Biochemist: The target is an SprT-like family protein from Nitrososphaerota, possibly a single domain of it: MKRELNDIFKAYIVQLIIDKKTEKAIESLSQFYEIRPPDIVVGTIKGKRRTVYAVYVHRESRIYCINSEIFYNPFIIMHEFYHHLRTTAGVHKGSEKHANMYARDFIDAYKTIINVGQKHEDA

The starting binder is a nanobody, numbered sequentially along its chain: QLQLVESGGGLVQAGGSMRLSCAASRNTDHLIVGWHRQAPGKQRELVAKILFSRPNYADSVKGRFTISRDNTKNTVYLQMNSLKVEDTAVYYCAAGEVGLKYSYWGQGTQVTVSS

Predicted complex (target, then binder):
């Protein structure tokens, strides 16, 4: 289920996460792709070190975040959602590079849209 | 294809408060929604605007007015506190796509602040 998101929607998703509405962001994005949303939790990631802030576990369809700061981090959430999207849409194997590109695309769209919105002409 | 209806205007004494509502006929989550005002003989000016959850205010109303959005009701609000006689105007709700001019306008609601 490969669909192109417009920049306004990407920015909206990022804003939801910034507003501490990460679960709504994930539900909205999953609905767009017509896939089941993954679970997302804050919790101890057994066997993981400090360098793993979050992980997507395919067997559980779940994103684990090491703490609340990570749970509300748009880049990290979009990175892990990409792994869910790739595996749930029947495409197994997302590289970390592709996950970062996906996340960066959302962040860049947010910056662009917010900047344009702040400079919106009042006429 | 988008209709905006303002309500909540009326007469209020200086120092008072009033809340305006802008009801939209459909979802405006991805639009910029703004409150504008026009006093007699003056040009229409932006008072406040909101994109997603992000507000922006004219300097003349900062700290006194608050714009907010309830997407479950397709409604944008303007809470006006510490009202001054110079706030007297017709207040218009407007909506537009990011990067474009405001394309949809309500018919306005009169706010009159008496001393």
């Amino acid at each position: 289920m490969k669909r192109e998101l417009n920049d306004i929607f990407k920015a909206y998703i990022v804003q939801l996460i910034i507003d501490k509405k990460t679960e709504k962001a994930i539900e909205s994005l999953s609905q767009f792709y017509e896939i089941r949303p993954p679970d997302i939790v804050v919790g101890t990631i057994k066997g993981k070190r400090r360098t793993v802030y979050a992980v997507y576990v395919h067997r559980e369809s779940r994103i684990y975040c090491i703490n609340s700061e990570i749970f509300y981090n748009p880049f990290i959430i979009m990175h892990e959602f990409y792994h869910h999207l790739r595996t749930t849409a029947g495409v197994h194997k997302g590289s970390e590079k592709h996950a970062n590109m996906y996340a960066r695309d959302f962040i860049d769209a947010y910056k662009t849209i917010i900047n344009v919105g702040q400079k919106h002409e009042d006429a | 294809q988008l209709q905006l209806v303002e309500s909540g205007g009326g007469l209020v004494q200086a120092g008072g408060s009033m809340r305006l509502s802008c009801a939209a006929s459909r979802n405006t989550d991805h639009l910029i929604v703004g409150w504008h005002r026009q006093a007699p003989g003056k040009q229409r000016e932006l008072v406040a605007k909101i994109l997603f959850s992000r507000p922006n205010y004219a300097d003349s109303v900062k700290g006194r007015f608050t714009i907010s959005r309830d997407n479950t009701k397709n409604t944008v609000y303007l809470q006006m506190n510490s009202l001054k006689v110079e706030d007297t105007a017709v207040y218009y709700c407007a909506a537009g796509e990011v990067g474009l001019k405001y394309s949809y306008w309500g018919q306005g609601t009169q706010v009159t602040v008496s001393s």

Structural biologist: All structures and binding effects here are computed estimates, which only experiments could confirm.

Biochemist: The first mutant combines H30I and Y102F. Binder His30, in CDR1, rests against target Ile8, Phe9 and Tyr12, while Tyr102, in CDR3, meets target His120 and Asp122. Does predicted binding drop?

Structural biologist: Yes, it drops sharply. No reliable bound structure emerges, so the new contacts are unknown. Losing either the histidine ring or the tyrosine hydroxyl could be responsible. The starting design remains the parent sequence.

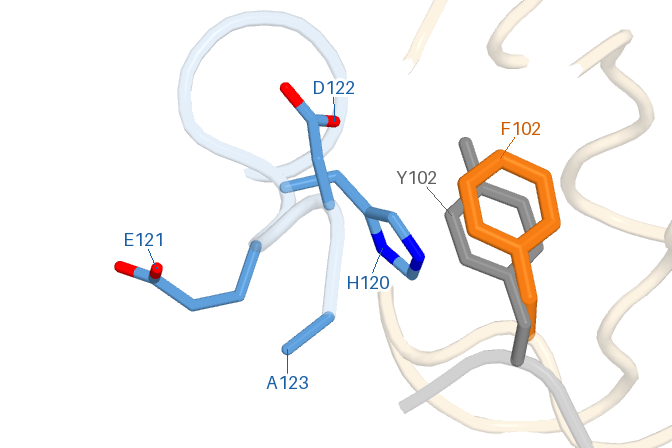
Y102F is overlaid on the parent pose near target His120 and Asp122, with the old side chain gray, the new one orange and target residues blue. Only one of the repeated predictions is pictured each time, with dashes for its possible hydrogen bonds; the description keeps to bonds found in a majority of the models.

Biochemist: G99S replaces a CDR3 glycine that only grazes target Val116 and His120. Does predicted binding rise?

Structural biologist: Yes, it rises, and this becomes the parent sequence. Ser99 merely brushes target Val116, but binder Leu51 gains a contact with target Ile113. The serine's own contacts explain little; being less flexible than glycine, it may steady the loop.

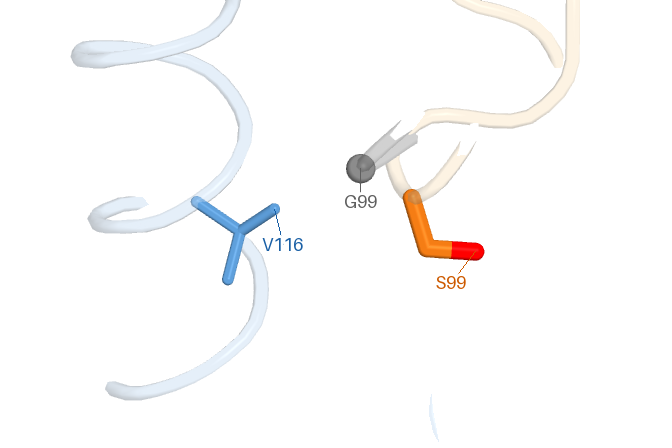
G99S is shown beside target Val116.

Biochemist: Say we put R54L into CDR2, where Arg54 lies against target Gln15 and Ile114 and hydrogen-bonds to Tyr110. Gain, loss, or no real change in binding?

Structural biologist: A large predicted loss, with no dependable placement on the target. Leucine is shorter and its side chain cannot hydrogen-bond, so this partly polar site probably needs arginine's reach and polar tip.

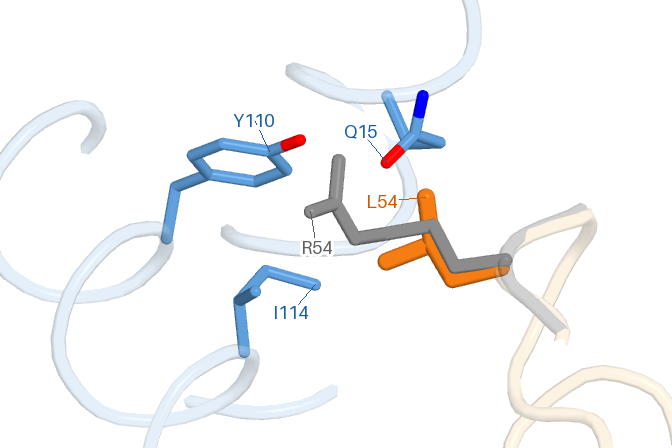
R54L is overlaid on the parent pose near target Gln15, Tyr110 and Ile114.

Biochemist: Also in CDR2, Leu51 touches target Ile113, and Ser53 hydrogen-bonds to target Asp19. True or false: L51Y with S53V strengthens binding.

Structural biologist: False; predicted binding gets much weaker, and the bound arrangement is uncertain. Valine has no hydroxyl to offer the aspartate, and tyrosine may be too bulky for the leucine's place, but I cannot separate those effects.

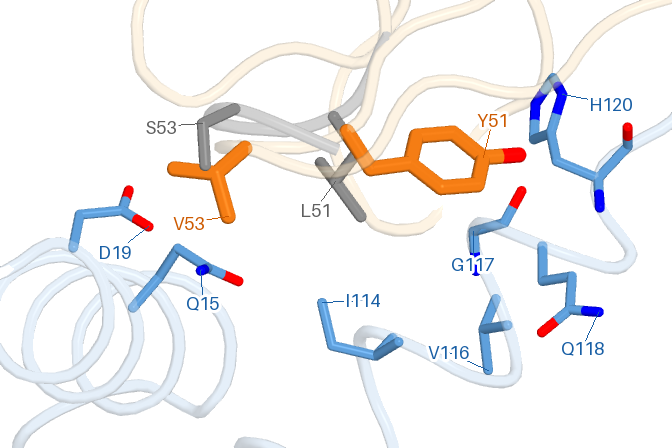
L51Y and S53V are overlaid on the parent pose near target Gln15, Asp19, Ile114 and Gly117.

Biochemist: Judge S53Y with R54Y. These swaps replace the serine bonded to target Asp19 and the arginine contacting target Gln15, Tyr110 and Ile114. Does binding drop?

Structural biologist: Yes, it is predicted to drop steeply, leaving no trustworthy contacts to read. Neighboring aromatic rings may crowd the target's helices, and their hydroxyls would probably sit in the wrong places to restore the original hydrogen bonds.

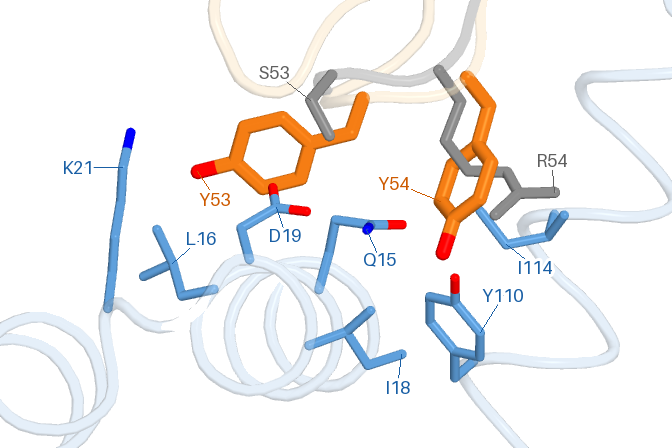
S53Y and R54Y are overlaid on the parent pose near target Gln15, Asp19, Tyr110 and Ile114.

Biochemist: Phe52, in CDR2, nestles among target Ile8, Ala11, Tyr12, Gln15, Ile113 and Ile114, while binder Ser53 bonds to target Asp19. Does binding rise after F52L with S53R?

Structural biologist: No, predicted binding falls a long way, without a well-defined complex. Leucine may underfill that largely hydrophobic pocket. Arginine could pair with an aspartate in principle, but may be too long where serine already reaches.

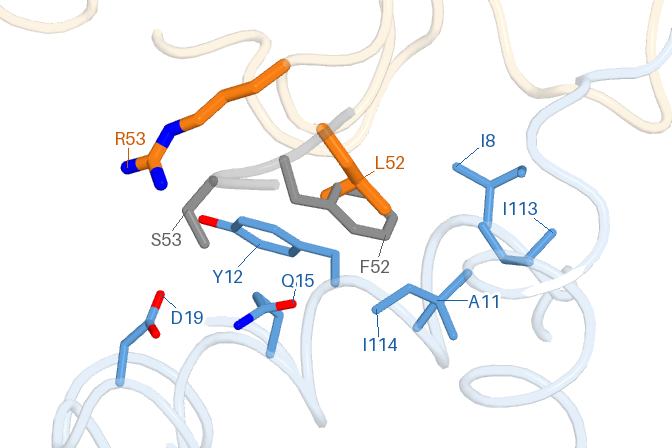
F52L and S53R are shown with target Ile8, Tyr12, Gln15, Asp19 and Ile113.

Biochemist: Say we pair F52L with I32Y instead. Phe52 occupies that same pocket, and Ile32, in CDR1, sits against target Gly117 and His120. Gain, loss, or no real change?

Structural biologist: A heavy computed loss, and the binder's position is unresolved. Keeping Ser53 is not enough here, which casts suspicion on F52L, although a bulky tyrosine at 32 could be disruptive by itself.

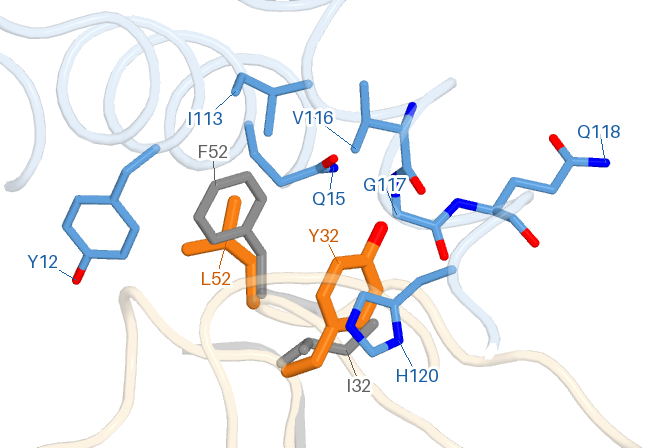
I32Y and F52L are overlaid on the parent pose near target Tyr12, Ile113, Gly117 and His120.

Biochemist: Binder Arg54 engages target Gln15, Tyr110 and Ile114, whereas Ser99 hardly reaches target Val116. True or false: R54Y with S99Y strengthens binding.

Structural biologist: False; modelled binding is far weaker, with no credible docking. Removing the arginine may be enough to explain it, given R54L, so this says little about tyrosine at 99.

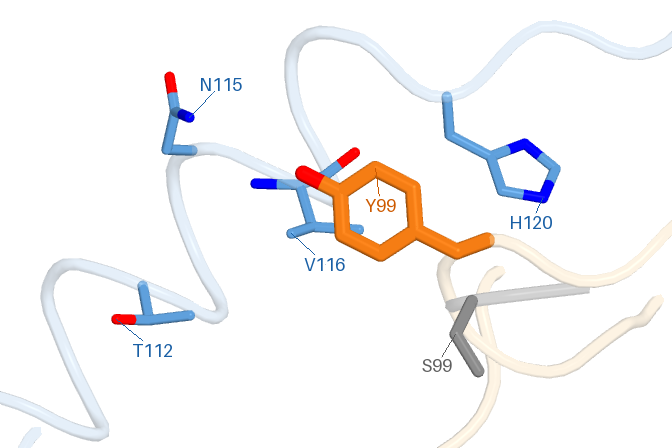
S99Y is overlaid on the parent pose near target Thr112, Asn115, Val116 and His120.

Biochemist: Judge H30L with L100K. In the parent sequence, His30 now touches target Ile8 and Tyr12, and Leu100, in CDR3, hydrogen-bonds through its backbone to target His120. Does predicted binding drop?

Structural biologist: No, it climbs, and both swaps join G99S in the parent sequence. Leu30 lies against target Phe9 and Tyr12, and Lys100 keeps the backbone bond. Leucine may suit that aromatic patch, while lysine may suit the target's acidic tail, though no salt bridge from it appears. Neither swap can take sole credit.

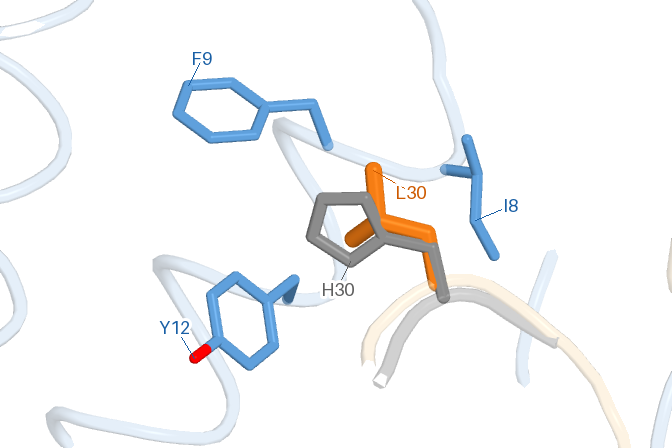
H30L is shown with target Ile8, Phe9 and Tyr12.

Biochemist: L30Y puts a ring where that leucine meets target Phe9 and Tyr12. Does binding rise?

Structural biologist: No, it is predicted to fall, so Leu30 stays. Tyr30 contacts target Ile8 and Tyr12 but misses Phe9, as histidine did in the previous parent sequence. Leucine's shape may simply fit this patch better than a flat ring with a polar group.

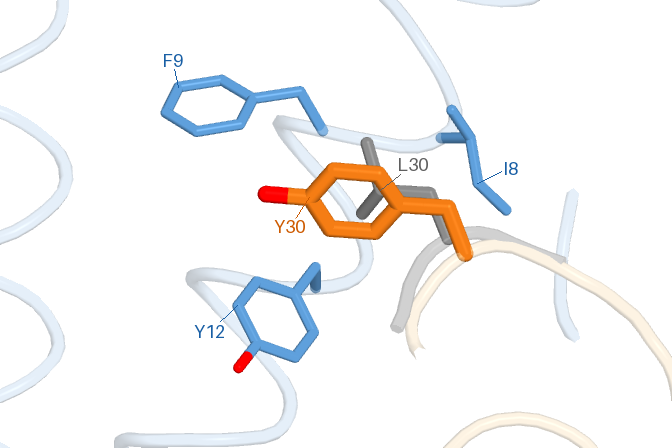
L30Y is shown with target Ile8, Phe9 and Tyr12.

Biochemist: Say we introduce K49N and K101W. Lys49, in CDR2, hydrogen-bonds to the backbone of target Gly117, Gln118 and His120, and Lys101, in CDR3, touches target Ala123. Gain, loss, or no real change?

Structural biologist: A large predicted loss, with no clear binding mode. Asparagine is probably too short to reach the backbone where that target helix ends. The swaps also remove positive charge near the acidic tail, and tryptophan adds bulk, so either could contribute.

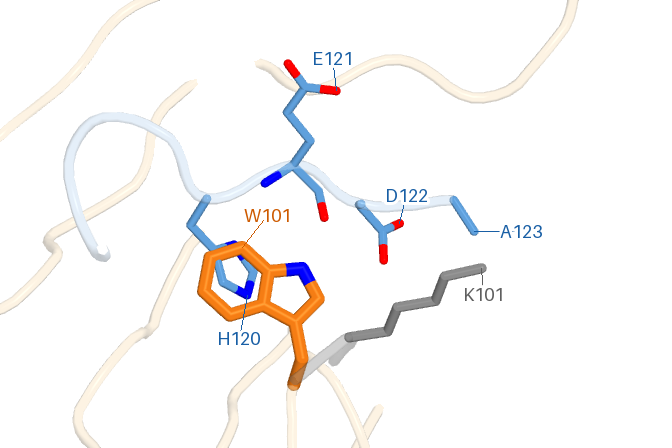
K101W is overlaid on the parent pose near target His120, Glu121, Asp122 and Ala123.

Biochemist: Val98, in CDR3, rests on target Ile113 and Val116, and binder Arg54 still meets target Gln15, Tyr110 and Ile114. True or false: R54Y with V98W strengthens binding.

Structural biologist: False; binding is expected to weaken greatly, and the new contacts cannot be assigned. Tryptophan may overfill the valine's space, but the other mutants lacking Arg54 fare as badly without it.

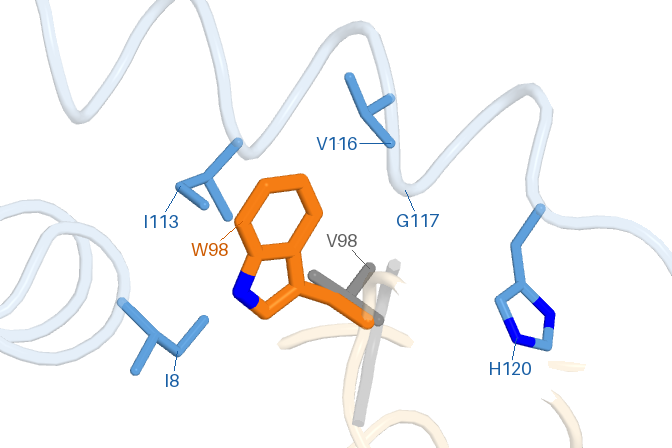
V98W is shown with target Ile8, Ile113, Val116 and His120.

Biochemist: Judge K49T with F52Y. Binder Lys49 holds the target backbone at Gly117, Gln118 and His120, and Phe52 sits between the helices bearing target Tyr12 and Ile113. Does binding drop?

Structural biologist: Yes, it drops severely in the prediction, which settles on no convincing complex. Threonine probably cannot span the distance lysine does. Tyrosine keeps the ring but may bury a hydroxyl without a partner. Either could account for the result.

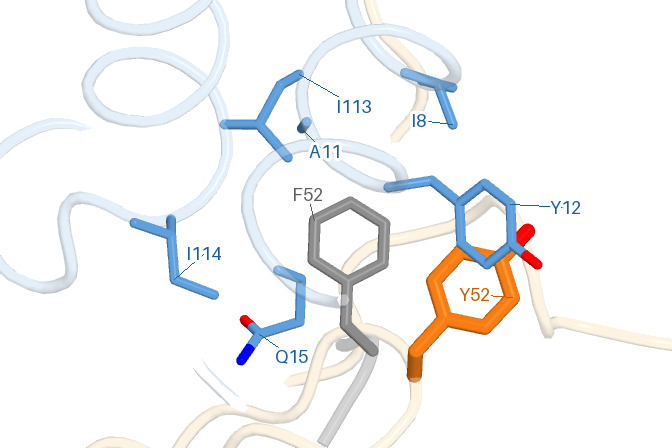
F52Y is shown with target Ile8, Ala11, Tyr12, Gln15, Ile113 and Ile114.

Biochemist: F52L with S99I changes that same pocket-filling phenylalanine and the serine skimming target Val116. Does binding rise?

Structural biologist: No, computed binding falls sharply, and the geometry is too uncertain to interpret. F52L fares this way alongside different partner swaps, which suggests that the ring matters, though isoleucine could also disturb CDR3.

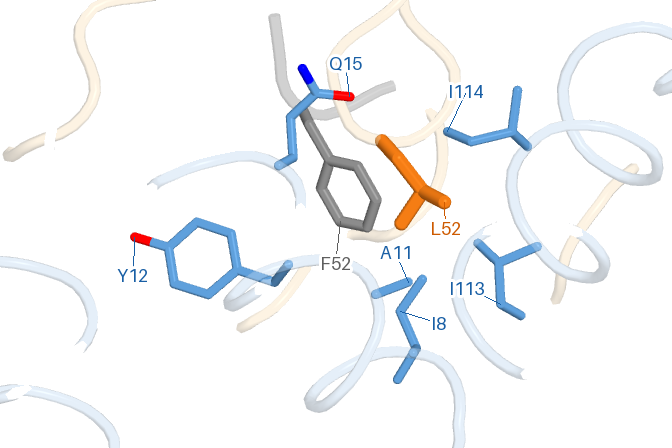
F52L is overlaid on the parent pose near target Ile8, Tyr12, Ile113 and Ile114.

Biochemist: Say we make E97L in CDR3, where Glu97 has only a glancing contact with target His120. Gain, loss, or no real change?

Structural biologist: No real change is predicted, so the parent sequence keeps Glu97. Leu97 lightly brushes target Met1, Glu4, Ile8 and His120. Binder Val98 gains a contact with target Ile8, and Ser99 a hydrogen bond to target Glu4. The contacts do not explain why these additions bring no benefit.

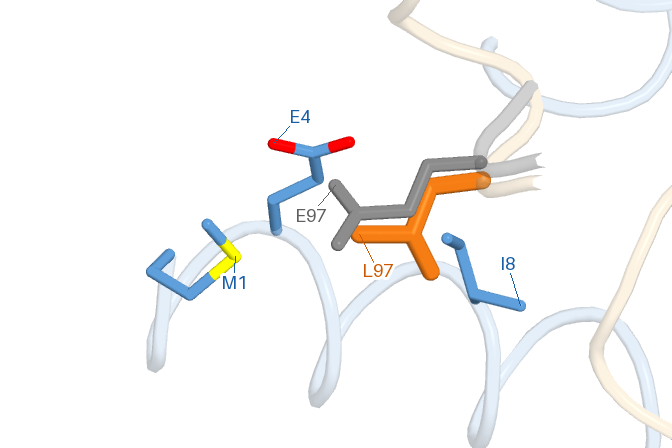
E97L is shown with target Met1, Glu4 and Ile8.

Biochemist: Binder Lys100 bonds through its backbone to target His120, and Tyr102 lies against target His120 and Asp122. True or false: K100L with Y102F strengthens binding.

Structural biologist: False; predicted binding gets far weaker, with no reliable fit. Leucine at 100 is compatible with a bound structure in earlier parent sequences, so suspicion falls on the missing tyrosine hydroxyl, as does some of the blame for the first mutant. Still, Y102F never appears alone, and the lost charge may matter too.

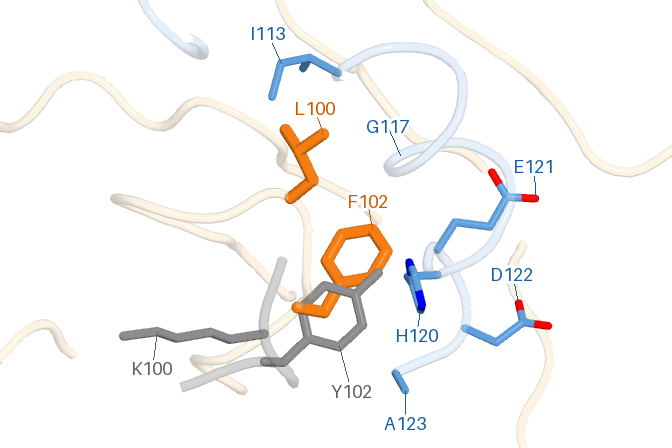
K100L and Y102F are shown with target His120, Glu121, Asp122 and Ala123.

Biochemist: Which design comes out best overall?

Structural biologist: The one carrying H30L, G99S and L100K. It has a confidently modelled interface and far better predicted binding than the start: QLQLVESGGGLVQAGGSMRLSCAASRNTDLLIVGWHRQAPGKQRELVAKILFSRPNYADSVKGRFTISRDNTKNTVYLQMNSLKVEDTAVYYCAAGEVSKKYSYWGQGTQVTVSS

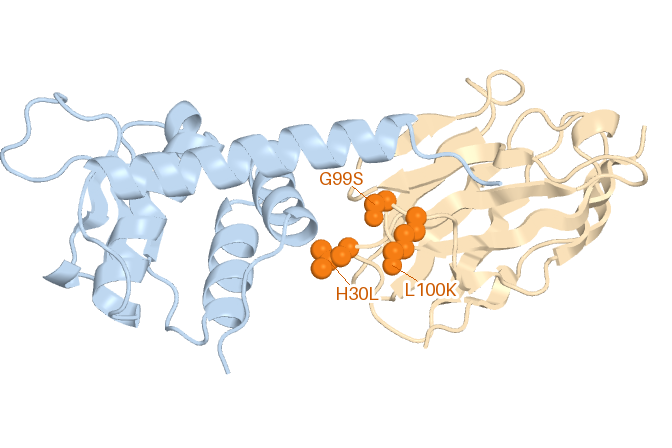
The whole complex shows the target in pale blue and the binder in pale orange, with the side chains changed by H30L, G99S and L100K as orange spheres.

Biochemist: What does this target want from a binder?

Structural biologist: The predictions favor keeping CDR2 intact. Phe52 supplies an aromatic ring between the target's helices, with Leu51 against target Ile113. Arg54 provides a long polar reach to target Tyr110, Ser53 a small hydroxyl for target Asp19, and Lys49 an amine for the target backbone around Gly117. Of these, only Arg54 is tested by a lone swap.

Around that core, they favor leucine at 30 against target Phe9 and Tyr12, serine over glycine at 99, and Tyr102 beside the target's tail, with lysine at 100 possibly helping. They argue against tyrosine at 30 and leucine at 54. Less certainly, since those swaps come in pairs, they discourage shortening Lys49, replacing Phe52, adding bulk at 53 or removing the hydroxyl of Tyr102.